Side-chain choices in a minibinder against a Cas6 protein

A phenylalanine juts from a helix of the target, beside an exposed strand edge that a binder can pair with. The target is a CRISPR-associated protein Cas6 C-terminal domain-containing protein from Eubacteriales, and the binder is a 90-residue minibinder. All structures here are predicted, and every effect on binding is computed from them rather than measured.

Target sequence: MLNYYTICFRNTEKIENTIDTARIWHGIFFKILKEYNEEISTQYHEQPSKQSFSISPVFCVGNSNDKYFSKNSLLKVNIALFTDEIHKGLFEFIRKNKSVNYGEAELLIEEVHFKIIDEEVLEQGRVKRGTMNFISPTAFRINPVNSPLPSPKRIFKSLNKSYNEIFNGELLNDEIIEQLEKYVVVEGLNINTEVAKYKKFDITGFKGKVNLNLKFPDEEVQKSLEKLFALASYVGIGYKTGMGMGQCIVSKK

Starting binder: MSDDENKVYWAVMVELDVRGVVKTRLLLEADEDEFEELVDEAIERTEKKLEEAAGEELAGEPYETHVYMKSLKKPPKEEPDLDNIEVLYN

Predicted structure:
Amino acid sequence: MLNYYTICFRNTEKIENTIDTARIWHGIFFKILKEYNEEISTQYHEQPSKQSFSISPVFCVGNSNDKYFSKNSLLKVNIALFTDEIHKGLFEFIRKNKSVNYGEAELLIEEVHFKIIDEEVLEQGRVKRGTMNFISPTAFRINPVNSPLPSPKRIFKSLNKSYNEIFNGELLNDEIIEQLEKYVVVEGLNINTEVAKYKKFDITGFKGKVNLNLKFPDEEVQKSLEKLFALASYVGIGYKTGMGMGQCIVSKK
Amino acid sequence: MSDDENKVYWAVMVELDVRGVVKTRLLLEADEDEFEELVDEAIERTEKKLEEAAGEELAGEPYETHVYMKSLKKPPKEEPDLDNIEVLYN
Repeated sequence: MLNYYTICFRNTEKIENTIDTARIWHGIFFKILKEYNEEISTQYHEQPSKQSFSISPVFCVGNSNDKYFSKNSLLKVNIALFTDEIHKGLFEFIRKNKSVNYGEAELLIEEVHFKIIDEEVLEQGRVKRGTMNFISPTAFRINPVNSPLPSPKRIFKSLNKSYNEIFNGELLNDEIIEQLEKYVVVEGLNINTEVAKYKKFDITGFKGKVNLNLKFPDEEVQKSLEKLFALASYVGIGYKTGMGMGQCIVSKK
Repeated sequence: MSDDENKVYWAVMVELDVRGVVKTRLLLEADEDEFEELVDEAIERTEKKLEEAAGEELAGEPYETHVYMKSLKKPPKEEPDLDNIEVLYN
């Protein structure tokens, strides 16, 4: 099952409004894995390509483009947990702790919301056209560089991998993924590039709206694309989704 | 430090979203040994209340399970009301 968290908190000190704030939760999750389930922590260290979570940047509730979140702002983070073990670890952490830290700033936890999502929830409704609104910088690793451009093939390949890690069942095989360029069409594009600024490095990604036509000749594949489209509201897409990149909100049209 | 002095209290609400909302509300101490199991029990109770209120018409319909938790600054004055469920398919 997929567990999708929104955690709300208030900062006791001003903090910088950057994607680097996702490192608060990334570090916490590795600590949780080590403390509560050593076997699983070892598995993640030995298989670094396997993803178990997606973490958003810290956002201000309401819209803010300020460089800093002033003291006592209402802030939030969105977190997707791909396994029950990590969910149990985070749940245990939250029940015992009033706050988390980002540098000198203490973040006082006020509200926690989580959704429990199974495969059947993702099967609701049909969609032939939809919009993906990327609300954090998004890029795709095309070794040795990162591409800051939306690609239907790369978007759905990323979602397909996440689906398999959550539900232990691959929706699309590699042959179908290669065919997506013929049928899944970007019909509208309103994006800008944005630099994801981390403490030690920067990554250029894109943000904004990508309008997709999901039509595919095979009905079973069409239904699989619709499931993956629904999944995009919960998981990050592309590179470094565990560090705040690739966060997306979808809508059907 | 005494356990009572460091206790954290949460108001918890469980919501099943299936064209309408069925809710169960809990009050949990943070240090309850079976905190996760109590939340799971609340989910199951809410599912049972949905089934009883809606009958077989909703059997097998997909739903989203939502858990809302709000930290409390002070111990609550009242026990949680777990019986307050709305049936939205009337």

In the starting model, the binder's third strand pairs with the target strand that includes V112, F114 and I116, while its first helix lies against target F91 and R95. Each variant is compared with the reference, the best design so far, beginning with this one. Edited positions always belong to the binder.

Q: The edit is V to W at position 67, where the third-strand valine shares a backbone hydrogen bond with target F114 and rests against it. Would this variant be predicted to bind more weakly than the reference, or more strongly?

A: More weakly, most likely. The binder no longer has a reliable modelled position. Tryptophan is probably too bulky to fit where the two strands meet.

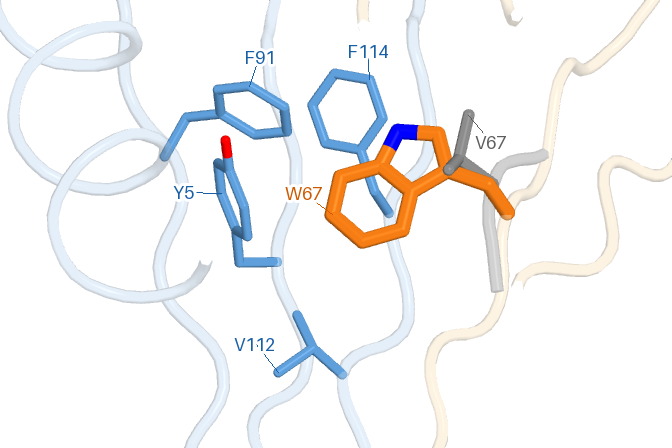
V to W at position 67 is shown with the old side chain gray, the new one orange, and target Y5, F91, V112 and F114 blue. These views use one predicted model apiece and draw its polar contacts as dashes; the discussion ignores those that don't recur across predictions.

Q: This variant has P to Q at position 62, V to L at 67 and M to I at 69. Loop residue P62 touches target Q124, and V67 meets target F114. In the third strand, M69 leans on target F91 and pairs with the backbone of V112. What do these edits do to binding?

A: They impair predicted binding, leaving the binder's placement uncertain. Both strand edits keep hydrophobic character, so shape may matter here, although the loss of proline could also be responsible.

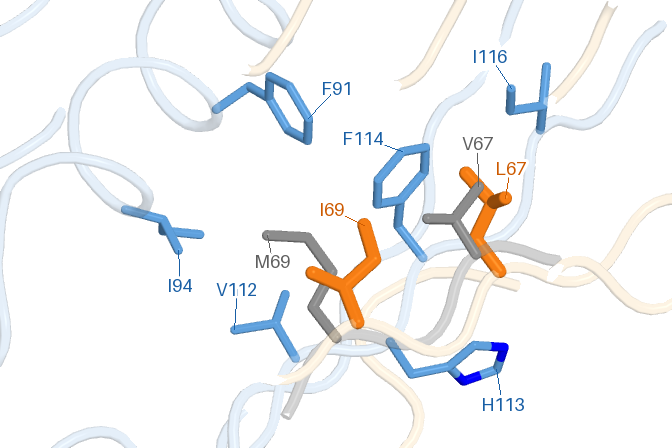
M to I at 69 and V to L at 67 are overlaid on the reference pose near target F91, V112 and F114.

Q: Take H to N at position 66, V to L at 67 and M to R at 69. H66 hydrogen-bonds to target H113 and touches K115, while V67 and M69 lie against target F114 and F91. Are these edits a help, a hindrance, or neither?

A: A predicted hindrance, with no dependable bound arrangement. Arginine's charge would plausibly be costly among hydrophobic residues, but its effect cannot be separated from the others.

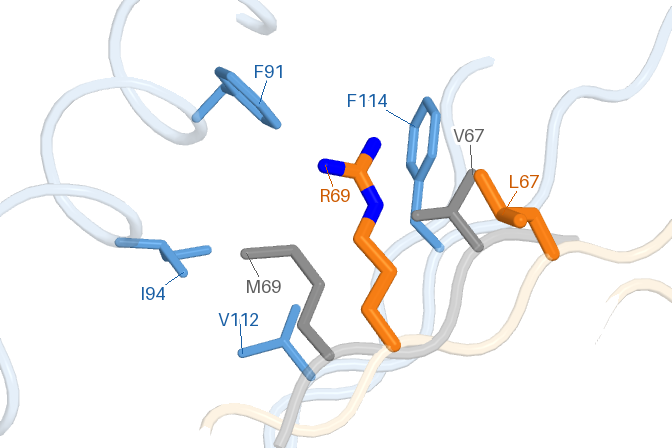
M to R at 69 and V to L at 67 appear with target F91, I94, V112 and F114.

Q: The edits are W to F at position 10, E to V at 64 and T to Y at 65. W10, in the first strand, covers target I94 and V112. E64 touches target V121 and hydrogen-bonds to Y234, and T65 pairs with target I116. How should this variant rank?

A: Below the reference in predicted binding. The model is too uncertain to give new contacts. A smaller ring at 10, a missing polar group at 64 or crowding at 65 could each contribute.

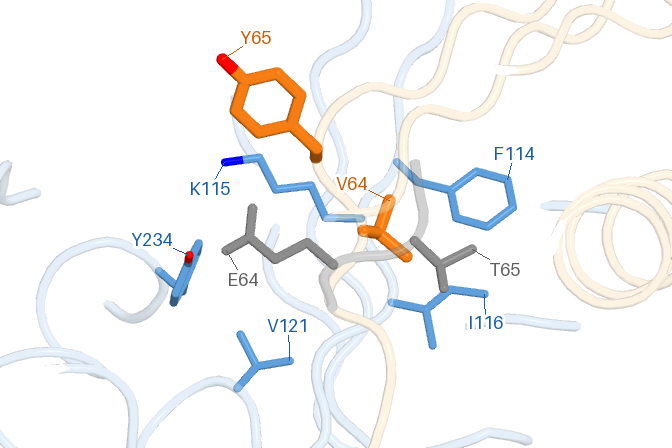
T to Y at 65 and E to V at 64 are overlaid on the reference pose near target I116, V121 and Y234.

Q: Consider I to F at position 43, P to Q at 62 and V to M at 67. From the first helix, I43 grazes target I116, while P62 and V67 contact target Q124 and F114. Should we expect binding to stay intact, or change?

A: Expect a change for the worse. No convincing complex emerges. Position 67 again receives something larger than valine, which fits the idea of limited room without proving it.

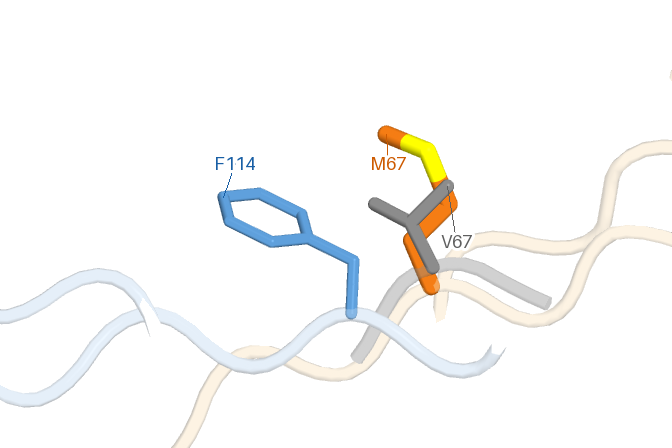
V to M at 67 is drawn beside target F114.

Q: This variant combines F to E at position 35, H to I at 66 and M to S at 69. F35, in the first helix, sits against target F91 and R95. H66 contacts target H113 and K115, and M69 meets target F91. Is predicted binding weaker or stronger?

A: Weaker, most likely, and where the binder sits becomes unclear. Two hydrophobic neighbors of target F91 turn polar together, which may leave its ring poorly covered.

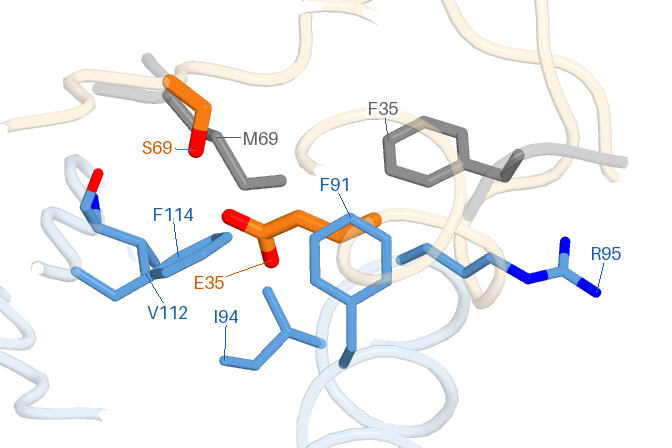
M to S at 69 and F to E at 35 are overlaid on the reference pose near target F91, R95 and V112.

Q: The sole edit is M to F at position 69, where methionine touches target F91 and pairs with the backbone of V112. What does it do to binding?

A: It impairs computed binding, and the binder cannot be placed reliably. Hydrophobicity alone seems insufficient: methionine's flexible, unbranched chain may fit a space that a rigid ring cannot.

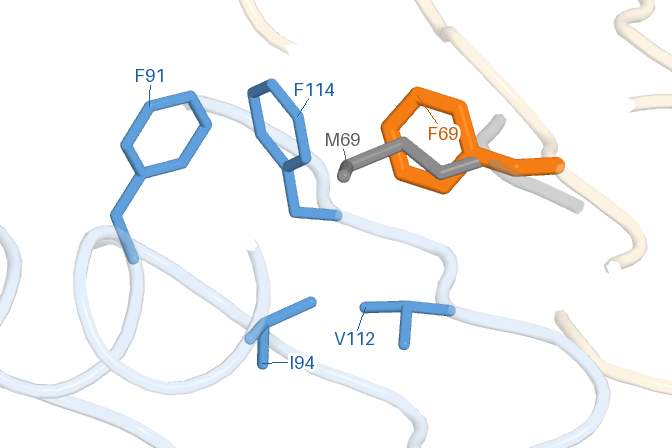
M to F at 69 appears among target F91, I94, V112 and F114.

Q: Take V to W at position 8, F to K at 35 and P to N at 62. Loop residue V8 brushes target R95 and K98, F35 rests on target F91 and R95, and P62 meets target Q124. A help, a hindrance, or neither?

A: A hindrance in the prediction, which yields no trustworthy contacts. Lysine at 35 would bring a positive charge near target R95, though either loop edit might also hurt.

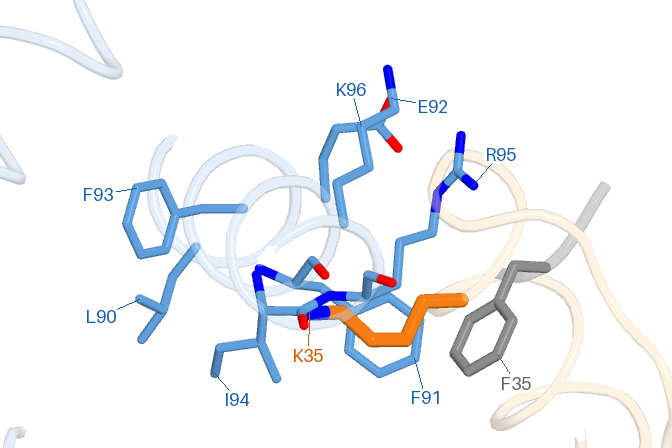
F to K at 35 is overlaid on the reference pose beside target residues L90 through K96.

Q: The edit is F to L at position 35, replacing the ring that lies against target F91 and R95. How should this variant rank?

A: Far above the reference in predicted binding, so it becomes the new reference and L35 carries forward. Leucine touches the same target residues, and binder W10 gains contact with target R95. Binder A30 loses its hydrogen bond to that arginine, E64 eases off target V121, and E36 trades contact with target K88 for proximity to the like-charged E92. These shifts do not explain so large a gain. A smaller side chain that remains hydrophobic may simply seat the helix better.

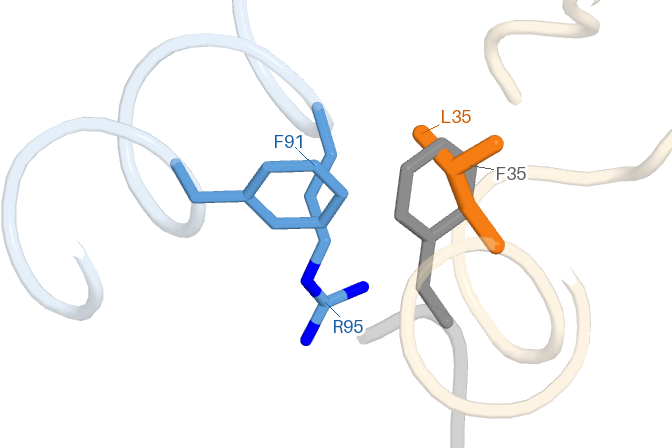
F to L at 35 is shown with target F91 and R95.

Q: Consider V to E at position 8, Y to Q at 68 and M to V at 69. V8 now rests on target K98, Y68 on target H113, and M69 on target F91 and V112. Should we expect binding to stay intact, or change?

A: Expect a large change for the worse, with no credible bound position. Valine may fall short of the space methionine fills, but the lost ring at 68 and new charge at 8 are also candidates.

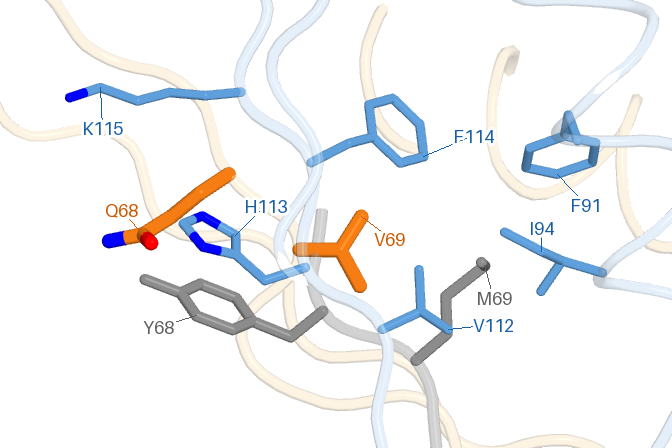
M to V at 69 and Y to Q at 68 are overlaid on the reference pose near target F91, V112 and H113.

Q: The edits are E to A at position 32, E to V at 36 and E to K at 64. Loop residue E32 makes a backbone hydrogen bond to target R95, helical E36 touches target F91 near E92, and E64 skims target V121. Is predicted binding weaker or stronger?

A: Weaker, most likely. V36 contacts target F91 and R95, but A32 only grazes R95, and K64 only brushes target V121 and Q124. Binder W10 and L35 lose their packing against target R95, and H66 loses its hydrogen bond to target H113. The looser hold on the arginine may outweigh both the removal of a like-charge pair and a new hydrogen bond from binder S71 to the target E110 backbone.

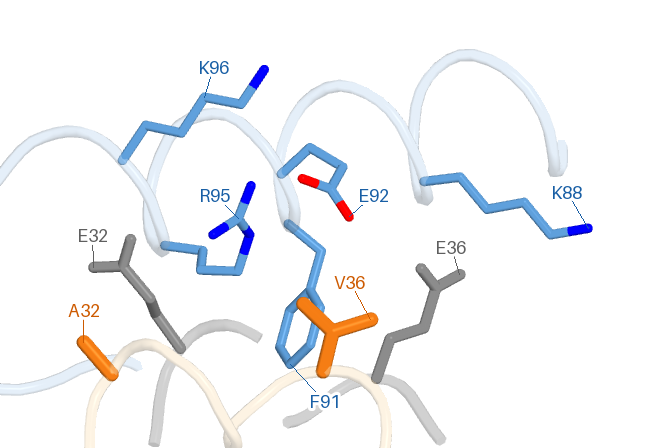
E to V at 36 and E to A at 32 appear with target K88, F91, E92, R95 and K96.

Q: This variant has L to K at position 27, H to T at 66 and S to Q at 71. L27, in the second strand, has no consistent target contact. H66 hydrogen-bonds to target H113 and touches K115, and S71, further along the third strand, lightly meets target I109 and E110. What do these edits do to binding?

A: They enhance predicted binding, and all three join the reference. Q71 hydrogen-bonds to the backbone of target N97, rests against I109 and pairs backbones with E110. T66 keeps only the contact with target K115, and K27 stays unengaged. Glutamine's longer reach may secure this end of the strand, though no variant tests it alone.

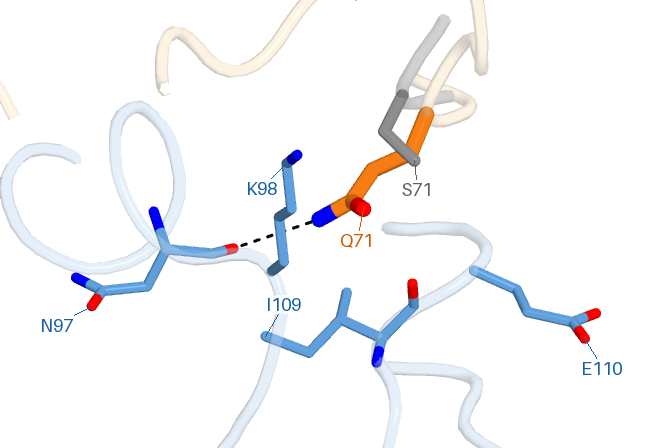
S to Q at 71 is drawn with target N97, K98, I109 and E110.

Q: Take V to I at position 22 in the second strand, K to E at 48 in the first helix and L to I at 88 in the fourth strand. None of the old residues keeps contact with the target. A help, a hindrance, or neither?

A: Neither, really, as predicted binding is about the same, and the reference stays. The new residues also make no lasting contact, which probably explains the tolerance.

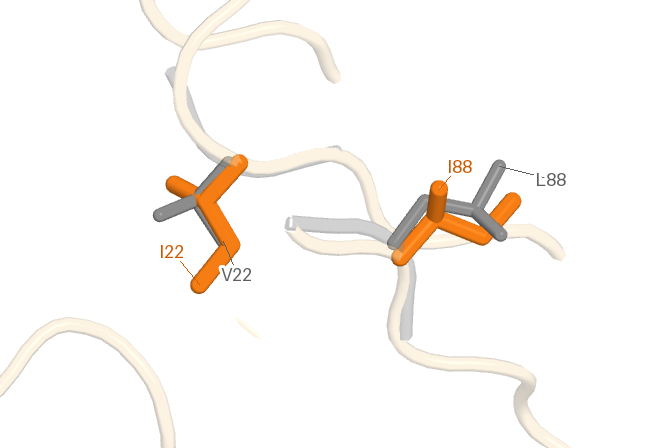
V to I at 22 and L to I at 88 are shown with no target residue near enough to draw.

Q: The edit is D to E at position 40, a first-helix site with no regular target partner. How should this variant rank?

A: About level with the reference in predicted binding, so the edit is not kept. Glutamate preserves the charge, and its extra length finds no steady partner either.

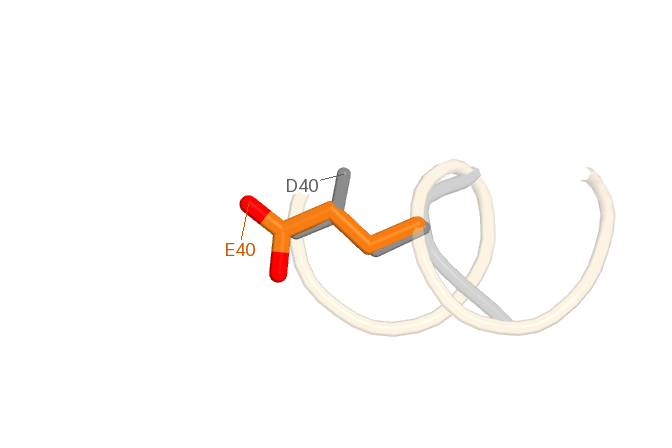
D to E at 40 is shown with no target residue near enough to draw.

The best design overall carries L to K at position 27, F to L at 35, H to T at 66 and S to Q at 71. It ranks far above the start in predicted binding, and its interface is modelled with confidence.

Final binder: MSDDENKVYWAVMVELDVRGVVKTRLKLEADEDELEELVDEAIERTEKKLEEAAGEELAGEPYETTVYMKQLKKPPKEEPDLDNIEVLYN

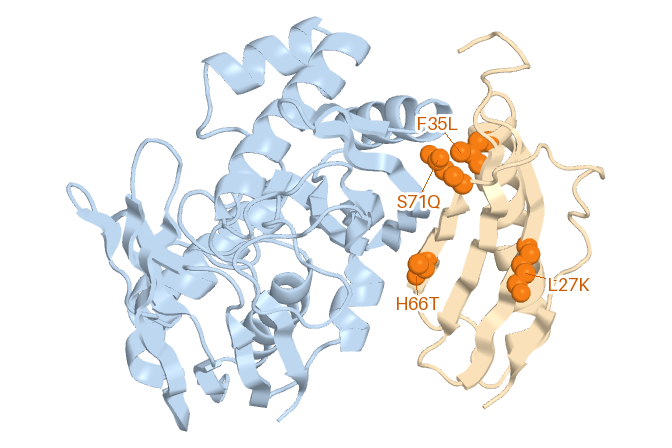
The whole final complex is shown with the target pale blue, the binder pale orange and the side chains that differ from the start as orange spheres.

Against this target, the predictions favor a binder strand whose positions 65, 67, 69 and 71 pair with the backbone of target I116, F114, V112 and E110. They favor compact valine at 67 and flexible methionine at 69, with leucine at 35 against target F91 and R95. In the best model, binder W10, E32 and a salt bridge from D33 also engage that arginine. A long polar side chain at 71 and threonine at 66 are favored as part of a set with lysine at 27.

The predictions disfavor large rings at 67 and 69. With less certainty, because the edits come in groups, they also disfavor the other replacements tried at those positions, a charge at 35, and changes that loosen the packing around target R95.